The target is a CYTH domain-containing protein from Bacillales, possibly a single domain of a longer chain. Its binding site spans helices, strands and loops, mixing charged and polar side chains with hydrophobic patches.

Target sequence: MSQEIEIEFKNLLTKDEYLKLKNTYTNHKMITQENHYFDTPFFHLKDMGSALRIREKSYGFQLTLKQPVKEGILETHQKLTPSEAKDMLENGGLIAGEVSDLLVKAGIPIQEIIHFGSLKTDRIEVPLGNNLLVLDHSKYLNKEDFEMEFEVKDRIEGESIFKKLLSNYKIPVRKTDNKIKRFYQEKIRQAT

The binder is a nanobody (VHH), and it starts as: EVQLVESGGGVVQPGRSLRLSCAASGFTFSKKLMHWVRQAPGKGLEWIGNINKHGTITYNPSLKSLVTISRDDSTNTLYLQMNSLRAEDTAIYYCARKGYVFFEYNLFYFTYWGKGTLVTVSS

This is the structural model for those sequences.
Amino acid sequence: MSQEIEIEFKNLLTKDEYLKLKNTYTNHKMITQENHYFDTPFFHLKDMGSALRIREKSYGFQLTLKQPVKEGILETHQKLTPSEAKDMLENGGLIAGEVSDLLVKAGIPIQEIIHFGSLKTDRIEVPLGNNLLVLDHSKYLNKEDFEMEFEVKDRIEGESIFKKLLSNYKIPVRKTDNKIKRFYQEKIRQAT
Amino acid sequence: EVQLVESGGGVVQPGRSLRLSCAASGFTFSKKLMHWVRQAPGKGLEWIGNINKHGTITYNPSLKSLVTISRDDSTNTLYLQMNSLRAEDTAIYYCARKGYVFFEYNLFYFTYWGKGTLVTVSS
């Protein structure tokens, strides 16, 4: 199945907070990935609360559509070949498949979709019980930031665990936008 | 080597029309999304629009009524038709395309640019 619902909590970190957490979880692999973000020039996906990306890793490319739903974020995934990814990055549009079908159904002009930016992330994933702690060091637009994400199966229990984790490391709660929104905000800030 | 060469610029009076061309070589033009961009004196880049391999055109809404983009894949040529020109349309006009190398963070949309063609709108 190419779809899933993701429930997660996010908190931006200072560099020192990130390093402290990274040093706590030293036995976990760091994987470099690049997120390539797509929208129409008029940001139709952003305006409906959705996001479209190609995630590039050393071993492959995955197209992902993120859509808001009542329970969280519905993610629809589609594997791409290197030549399909290169075509989308250079020439826009969408490769045929489930993602294309969903966006056509939503009335999105898929022929207008183009790549508008990329963000590199060094990611560490730490299983914690049935949940997943994620530590991200991201670089984009001559800026970097540090973030923790906590992916959970149950929102209420997960939020409680997440708040305890922040408290244990003396990390203040910080309202944190997702990566594509932070990318967009920085792009606008640099243009003004 | 990828080459993009704009032509057709010059001095024109307000209210007149002008057609710019972009000659492309060194790549498969018929498969590429092509863009027009301009830069007025002392100002930043302004995206005009693009045309994909299927002939689908997307325009900057502020310029949509003033311009028409077309392509001729048999001659590897991109066109910009500009009508009812105004003094504020004075700019260097560029054609451009994206290039991509895997794991590249380029913040600019376009890897390949022409040298541009100057359009001056003055009475």

Every structure and outcome here is a computed view of the interface, with nothing measured in a laboratory. Residues are numbered sequentially along each chain, without an antibody numbering scheme.

Initially, the binder's first recognition loop, CDR1, meets target Glu90 and Asn91. CDR2 lies against target Pro41, Gln111 and Glu112, while CDR3 spreads from target Glu90 across the strands. All edits are to the binder, each made on the running best.

## Variant 1: positions 32 and 105

With Lys32Tyr and Tyr105Phe, engagement with the target likely intensifies. Lys32 forms a salt bridge with target Glu90, whereas tyrosine hydrogen-bonds to it and rests against both Glu90 and Asn91, plausibly combining polar recognition with broader packing. Position 105 moves from target Lys120 to Ser58 as the pose shifts. Neither edit can be credited alone, and both carry forward.

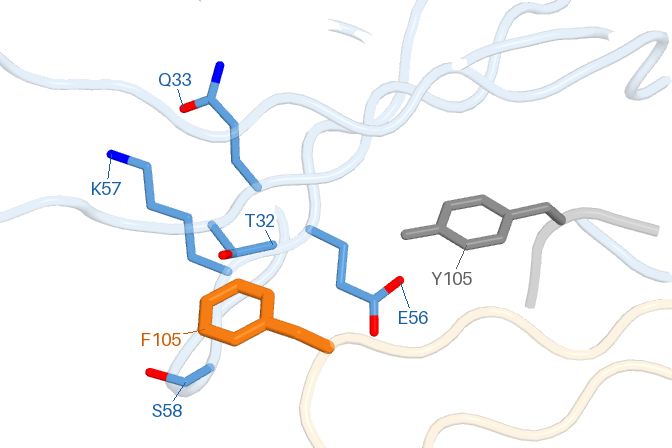
Tyr105Phe near target Glu56, Lys57 and Ser58, with the old binder laid onto the new pose, the old side chain gray, the new one orange and target residues blue. These views use one predicted model apiece and draw its polar contacts as dashes; the text goes by what most predictions agree on, which may be fewer bonds.

## Variant 2: positions 33 and 107

For Leu33Tyr with Leu107Asn, predicted binding is greatly diminished. In the running best, Leu33 touches target Asn91 and hydrogen-bonds to it through the backbone, while Leu107 lies against target His36. Tyrosine may crowd the first site, or asparagine may be too polar for the second, but the variant has no reliable pose to check. Both leucines stay.

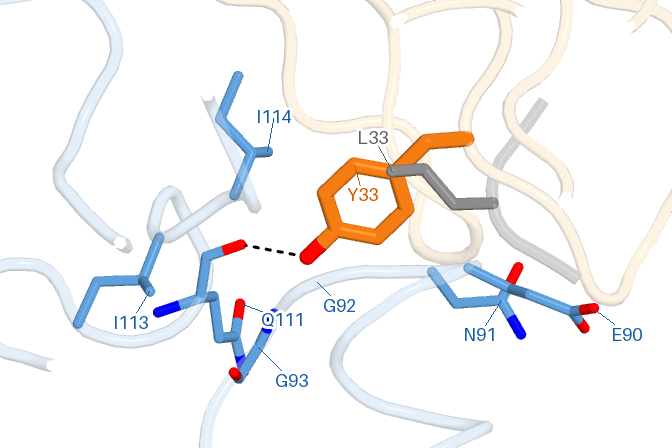
Leu33Tyr beside target Glu90, Asn91 and Gln111.

## Variant 3: positions 100 and 109

Tyr100Leu with Tyr109Asp pushes predicted binding downward. Leu100 still packs against target Leu89 and Glu90 and adds Lys86, but the backbone hydrogen bond to Glu90 disappears in a shifted pose. Asp109 gives up the ring that leans on target His115. New contacts elsewhere apparently fail to compensate, and the edits are dropped.

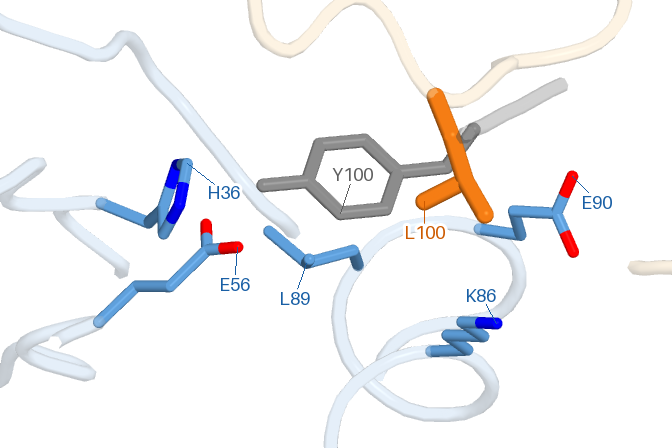
Tyr100Leu among target Lys86, Leu89 and Glu90.

## Variant 4: positions 52 and 97

The Asn52Tyr and Arg97Ser variant's engagement likely fades sharply. Asn52 hydrogen-bonds to target Gln111, and Arg97 pairs its charge with target Glu90. Serine cannot form that salt bridge, and tyrosine may not fit where the small amide does. The binder can no longer be placed with confidence, so the running best stands.

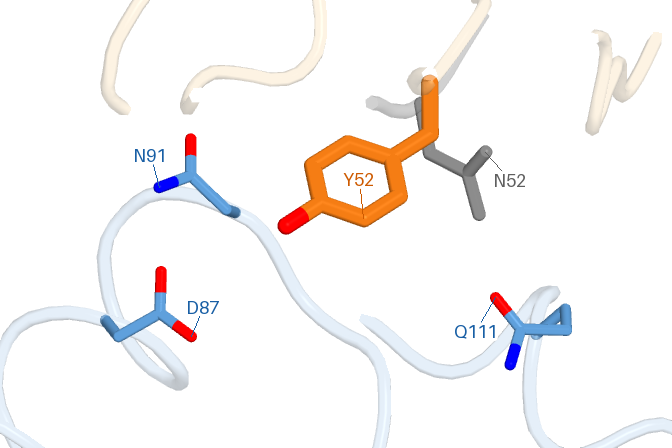
Asn52Tyr, with the variant laid onto the earlier pose, near target Asp87, Asn91 and Gln111.

## Variant 5: positions 32 and 109

With Tyr32Arg and Tyr109Gly, modelled binding is much diminished. The edits remove rings that cover target Glu90 and Asn91 at one site and His115 at the other. Arginine could in principle pair with the glutamate, but no dependable pose emerges, suggesting that a matching charge cannot offset the combined losses. Neither edit is kept.

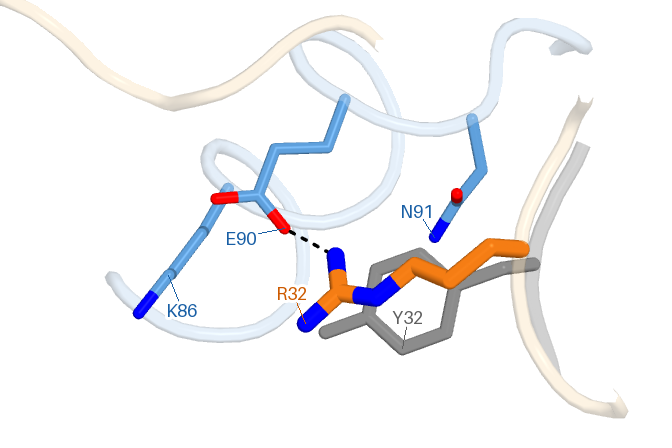
Tyr32Arg near target Lys86, Glu90 and Asn91.

## Variant 6: positions 58 and 102

Thr58Val with Phe102Val moves predicted binding upward. Val58 replaces a hydroxyl with a methyl, which plausibly suits the hydrophobic target Pro41 and Phe42, and it also reaches Glu112. The smaller Val102 keeps target Phe61 and Lys86 and adds Pro82. Next door, binder Phe103 gains a backbone hydrogen bond to target Glu56 and packing against Ser58 and Gly60. This becomes the running best.

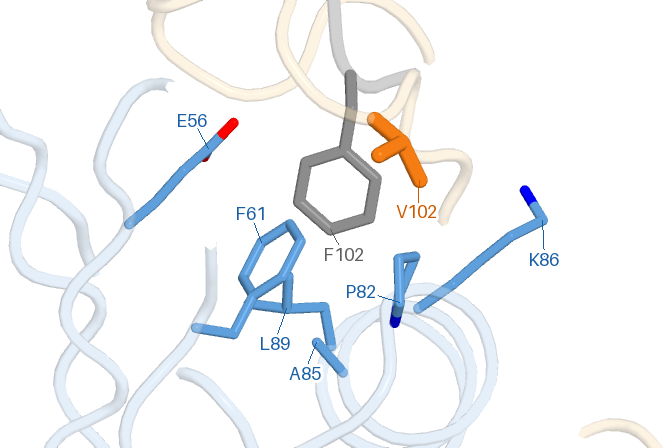
Phe102Val among target Phe61, Pro82 and Lys86.

## Variant 7: positions 103 and 105

Engagement likely falls steeply with Phe103Ile and Phe105Trp. Ile103 holds no lasting contact, abandoning target Glu56 and the surface around Phe61. Trp105 settles on target Ser118 and Leu141, leaving the patch around Thr32 and Lys57 and a backbone hydrogen bond to Lys120. The pose shifts, perhaps because the branched isoleucine or bulkier tryptophan reshapes the loop. Both edits are discarded.

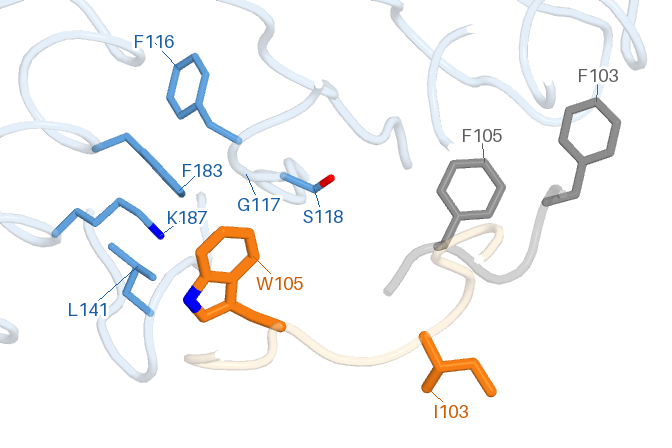
Phe105Trp and Phe103Ile, with the old binder laid onto the new pose, near target Phe116, Ser118 and Leu141.

## Variant 8: positions 102 and 103

For Val102Leu with Phe103Gly, predicted binding is enhanced. Leu102 stays on target Pro82 and Lys86 but leaves Phe61, and Gly103 retains none of the phenylalanine's steady contacts. These losses do not explain the gain, though a change in loop flexibility might contribute. Both edits enter the running best.

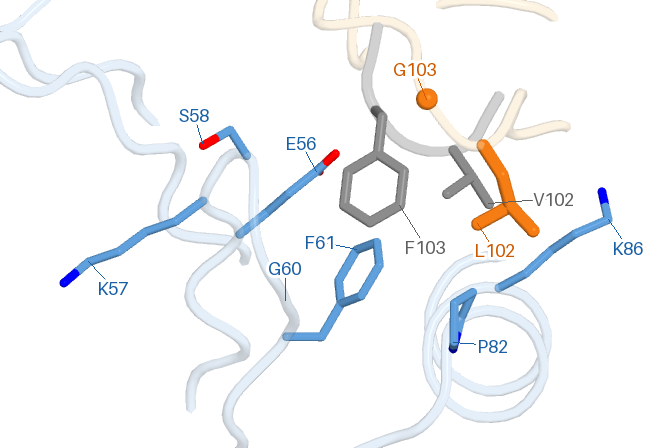
Phe103Gly and Val102Leu near target Glu56, Phe61, Pro82 and Lys86.

## Variant 9: positions 100 and 106

Tyr100Ile with Asn106Glu drives expected binding far downward. Ile100 preserves backbone hydrogen bonds to target Lys86 and Glu90 but has no hydroxyl to offer target Glu56. Asn106 only grazes target Glu34, and Glu106 finds no stable partner. Losing a hydrogen bond while adding negative charge near an acidic patch could explain the result. The running best is unchanged.

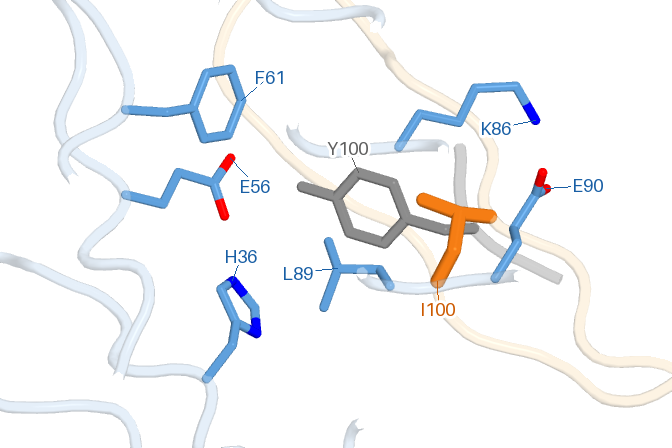
Tyr100Ile among target His36, Glu56, Leu89 and Glu90.

## Variant 10: positions 31 and 98

The Lys31His and Lys98Asn variant likely engages far more weakly. Lys31 bonds to target Asn91 through the backbone, while Lys98 lies along target Glu90 and hydrogen-bonds to His115. Asparagine may lack that reach, and both edits reduce positive charge around target Glu90. With no trustworthy pose, the cause remains open, and both lysines stay.

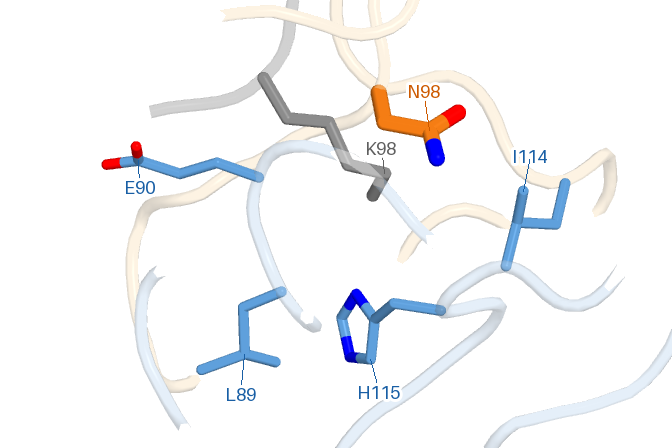
Lys98Asn near target Glu90, Ile114 and His115.

## Variant 11: positions 107 and 108

With Leu107Asp and Phe108Tyr, computed binding is diminished. Leu107 brushes target Glu34 and Glu56, whereas aspartate makes no persistent contact, possibly because those acids repel it. Tyr108 gains packing against target His115, yet the pair still loses ground and is not carried forward.

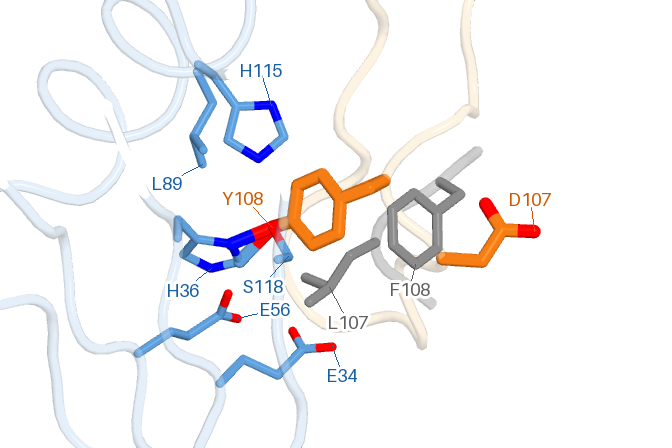
Phe108Tyr and Leu107Asp near target Glu34, Glu56 and His115.

## Variant 12: positions 32 and 105

Tyr32Leu with Phe105Asn sends predicted binding sharply downward. Leu32 loses the hydrogen bond to target Glu90 and only skims it and Asn91. Asn105 trades packing against target Glu34 for a faint touch on Lys120. Binder Asn52 also loses its bond to target Gln111, so the disturbance seems to spread. The running best holds.

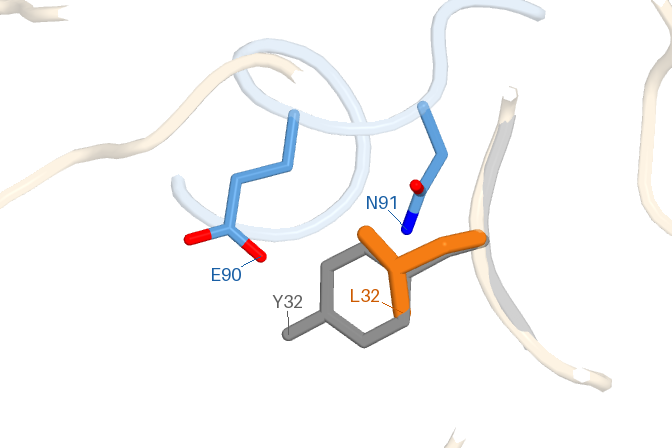
Tyr32Leu beside target Glu90 and Asn91.

## Variant 13: positions 31 and 50

Engagement likely fades with Lys31Gly and Asn50Ile. Gly31 keeps the backbone hydrogen bond to target Asn91, and Ile50 sits more fully against target Ile114, so the local contacts do not explain the decline. The cost may be indirect, since binder Lys98 leaves target Glu90 and binder Tyr100 loses its bond to target Glu56. Both edits are set aside.

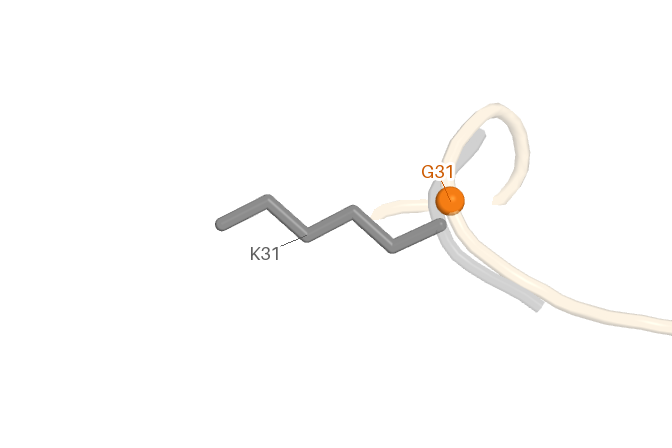
Lys31Gly, with no target residue close enough to be drawn.

## Variant 14: positions 102 and 105

For Leu102Phe with Phe105Gly, predicted binding is roughly preserved. Phe102 adds target Phe61 to its contacts with Pro82 and Lys86, while Gly105 scarcely reaches target Glu34, where the ring rests in the running best. A gain may cancel a loss, or both changes may matter little. The running best keeps Leu102 and Phe105.

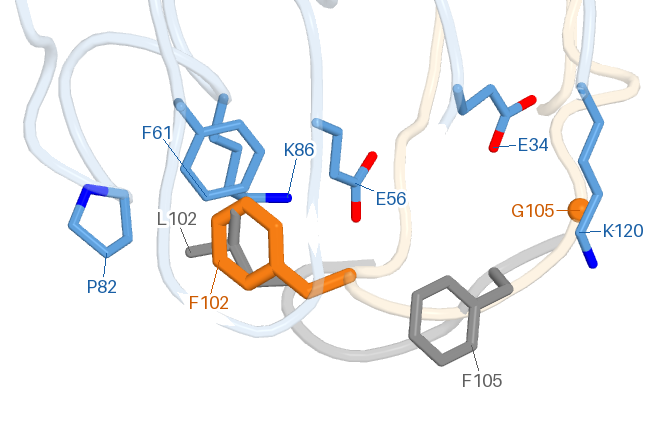
Leu102Phe and Phe105Gly near target Glu34, Phe61, Pro82 and Lys86.

## Variant 15: positions 58 and 98

Val58His with Lys98Tyr pushes modelled binding a long way down. Val58 nestles against target Pro41, Phe42 and Glu112, where a larger, polar histidine may fit poorly. A rigid tyrosine may also be unable to span target Glu90 and His115 as flexible Lys98 does. No convincing pose results, and neither edit survives.

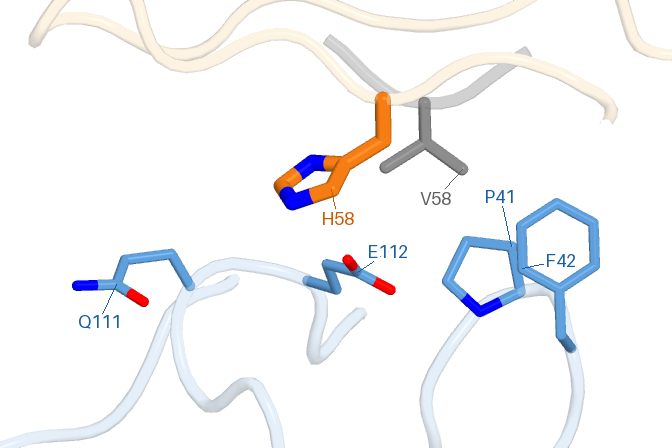
Val58His among target Pro41, Phe42 and Glu112.

## Variant 16: positions 103 and 108

With Gly103Phe and Phe108His, engagement likely strengthens. The restored Phe103 lies against target Ser58 and Phe61 and regains its backbone hydrogen bond to Glu56. Binder Tyr100 trades some packing for hydrogen bonds to target Glu34 and His36. Position 108 has no steady contact before or after, but it could influence loop shape, so the credit belongs to the pair. Both are kept.

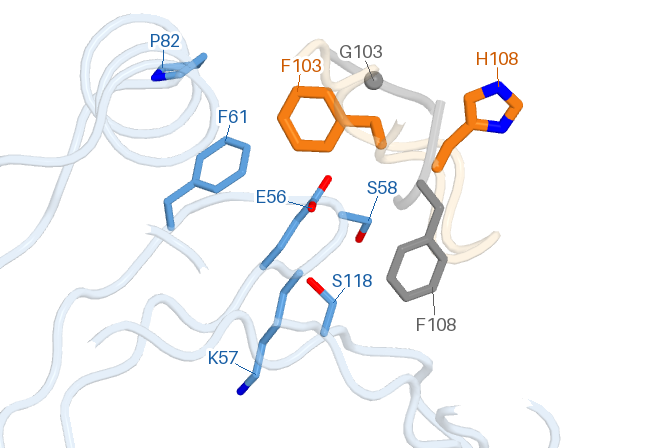
Gly103Phe and Phe108His near target Glu56, Ser58 and Phe61.

## Reading the interface

Variant 16 is the overall best, with predicted binding far better than the start. Its net edits are Lys32Tyr, Thr58Val, Phe102Leu, Tyr105Phe and Phe108His.

Final sequence: EVQLVESGGGVVQPGRSLRLSCAASGFTFSKYLMHWVRQAPGKGLEWIGNINKHGTIVYNPSLKSLVTISRDDSTNTLYLQMNSLRAEDTAIYYCARKGYVLFEFNLHYFTYWGKGTLVTVSS

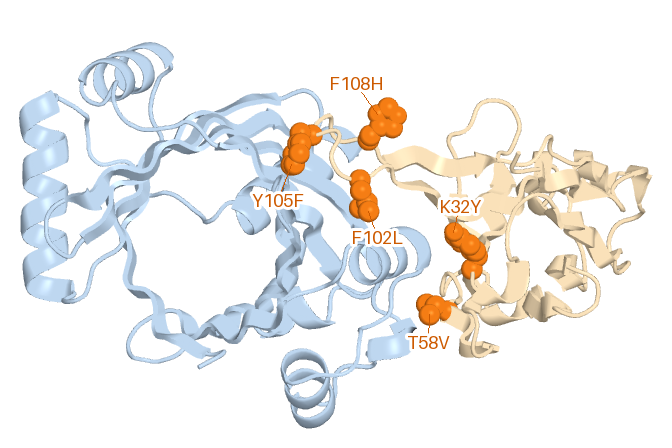
The whole final complex, with the target pale blue, the binder pale orange and side chains that differ from the start as orange spheres.

The predictions favor a binder that surrounds target Glu90 and Asn91 with a hydrogen-bonding ring at 32, backbone bonds from 31 and 33, and long, positive side chains at 97 and 98. They also favor a small amide at 52 facing target Gln111, and a compact hydrophobic residue at 58 against target Pro41 and Phe42.

In CDR3, the favored Tyr100 combines packing against target Leu89 with hydrogen bonds to Glu34, His36 and Glu56. Binder position 102 accepts several hydrophobic sizes. Phe103, Phe105, Leu107 and Tyr109 extend the binder across the target's strands, although glycine is tolerated at 103 or 105 alongside a larger residue at 102.

Because every edit comes paired with another, the warnings are tentative. The predictions disfavor acidic side chains at binder positions 106, 107 and 109, rings at 33, 52, 58 and 98, and the loss of tyrosine at 32 or 100.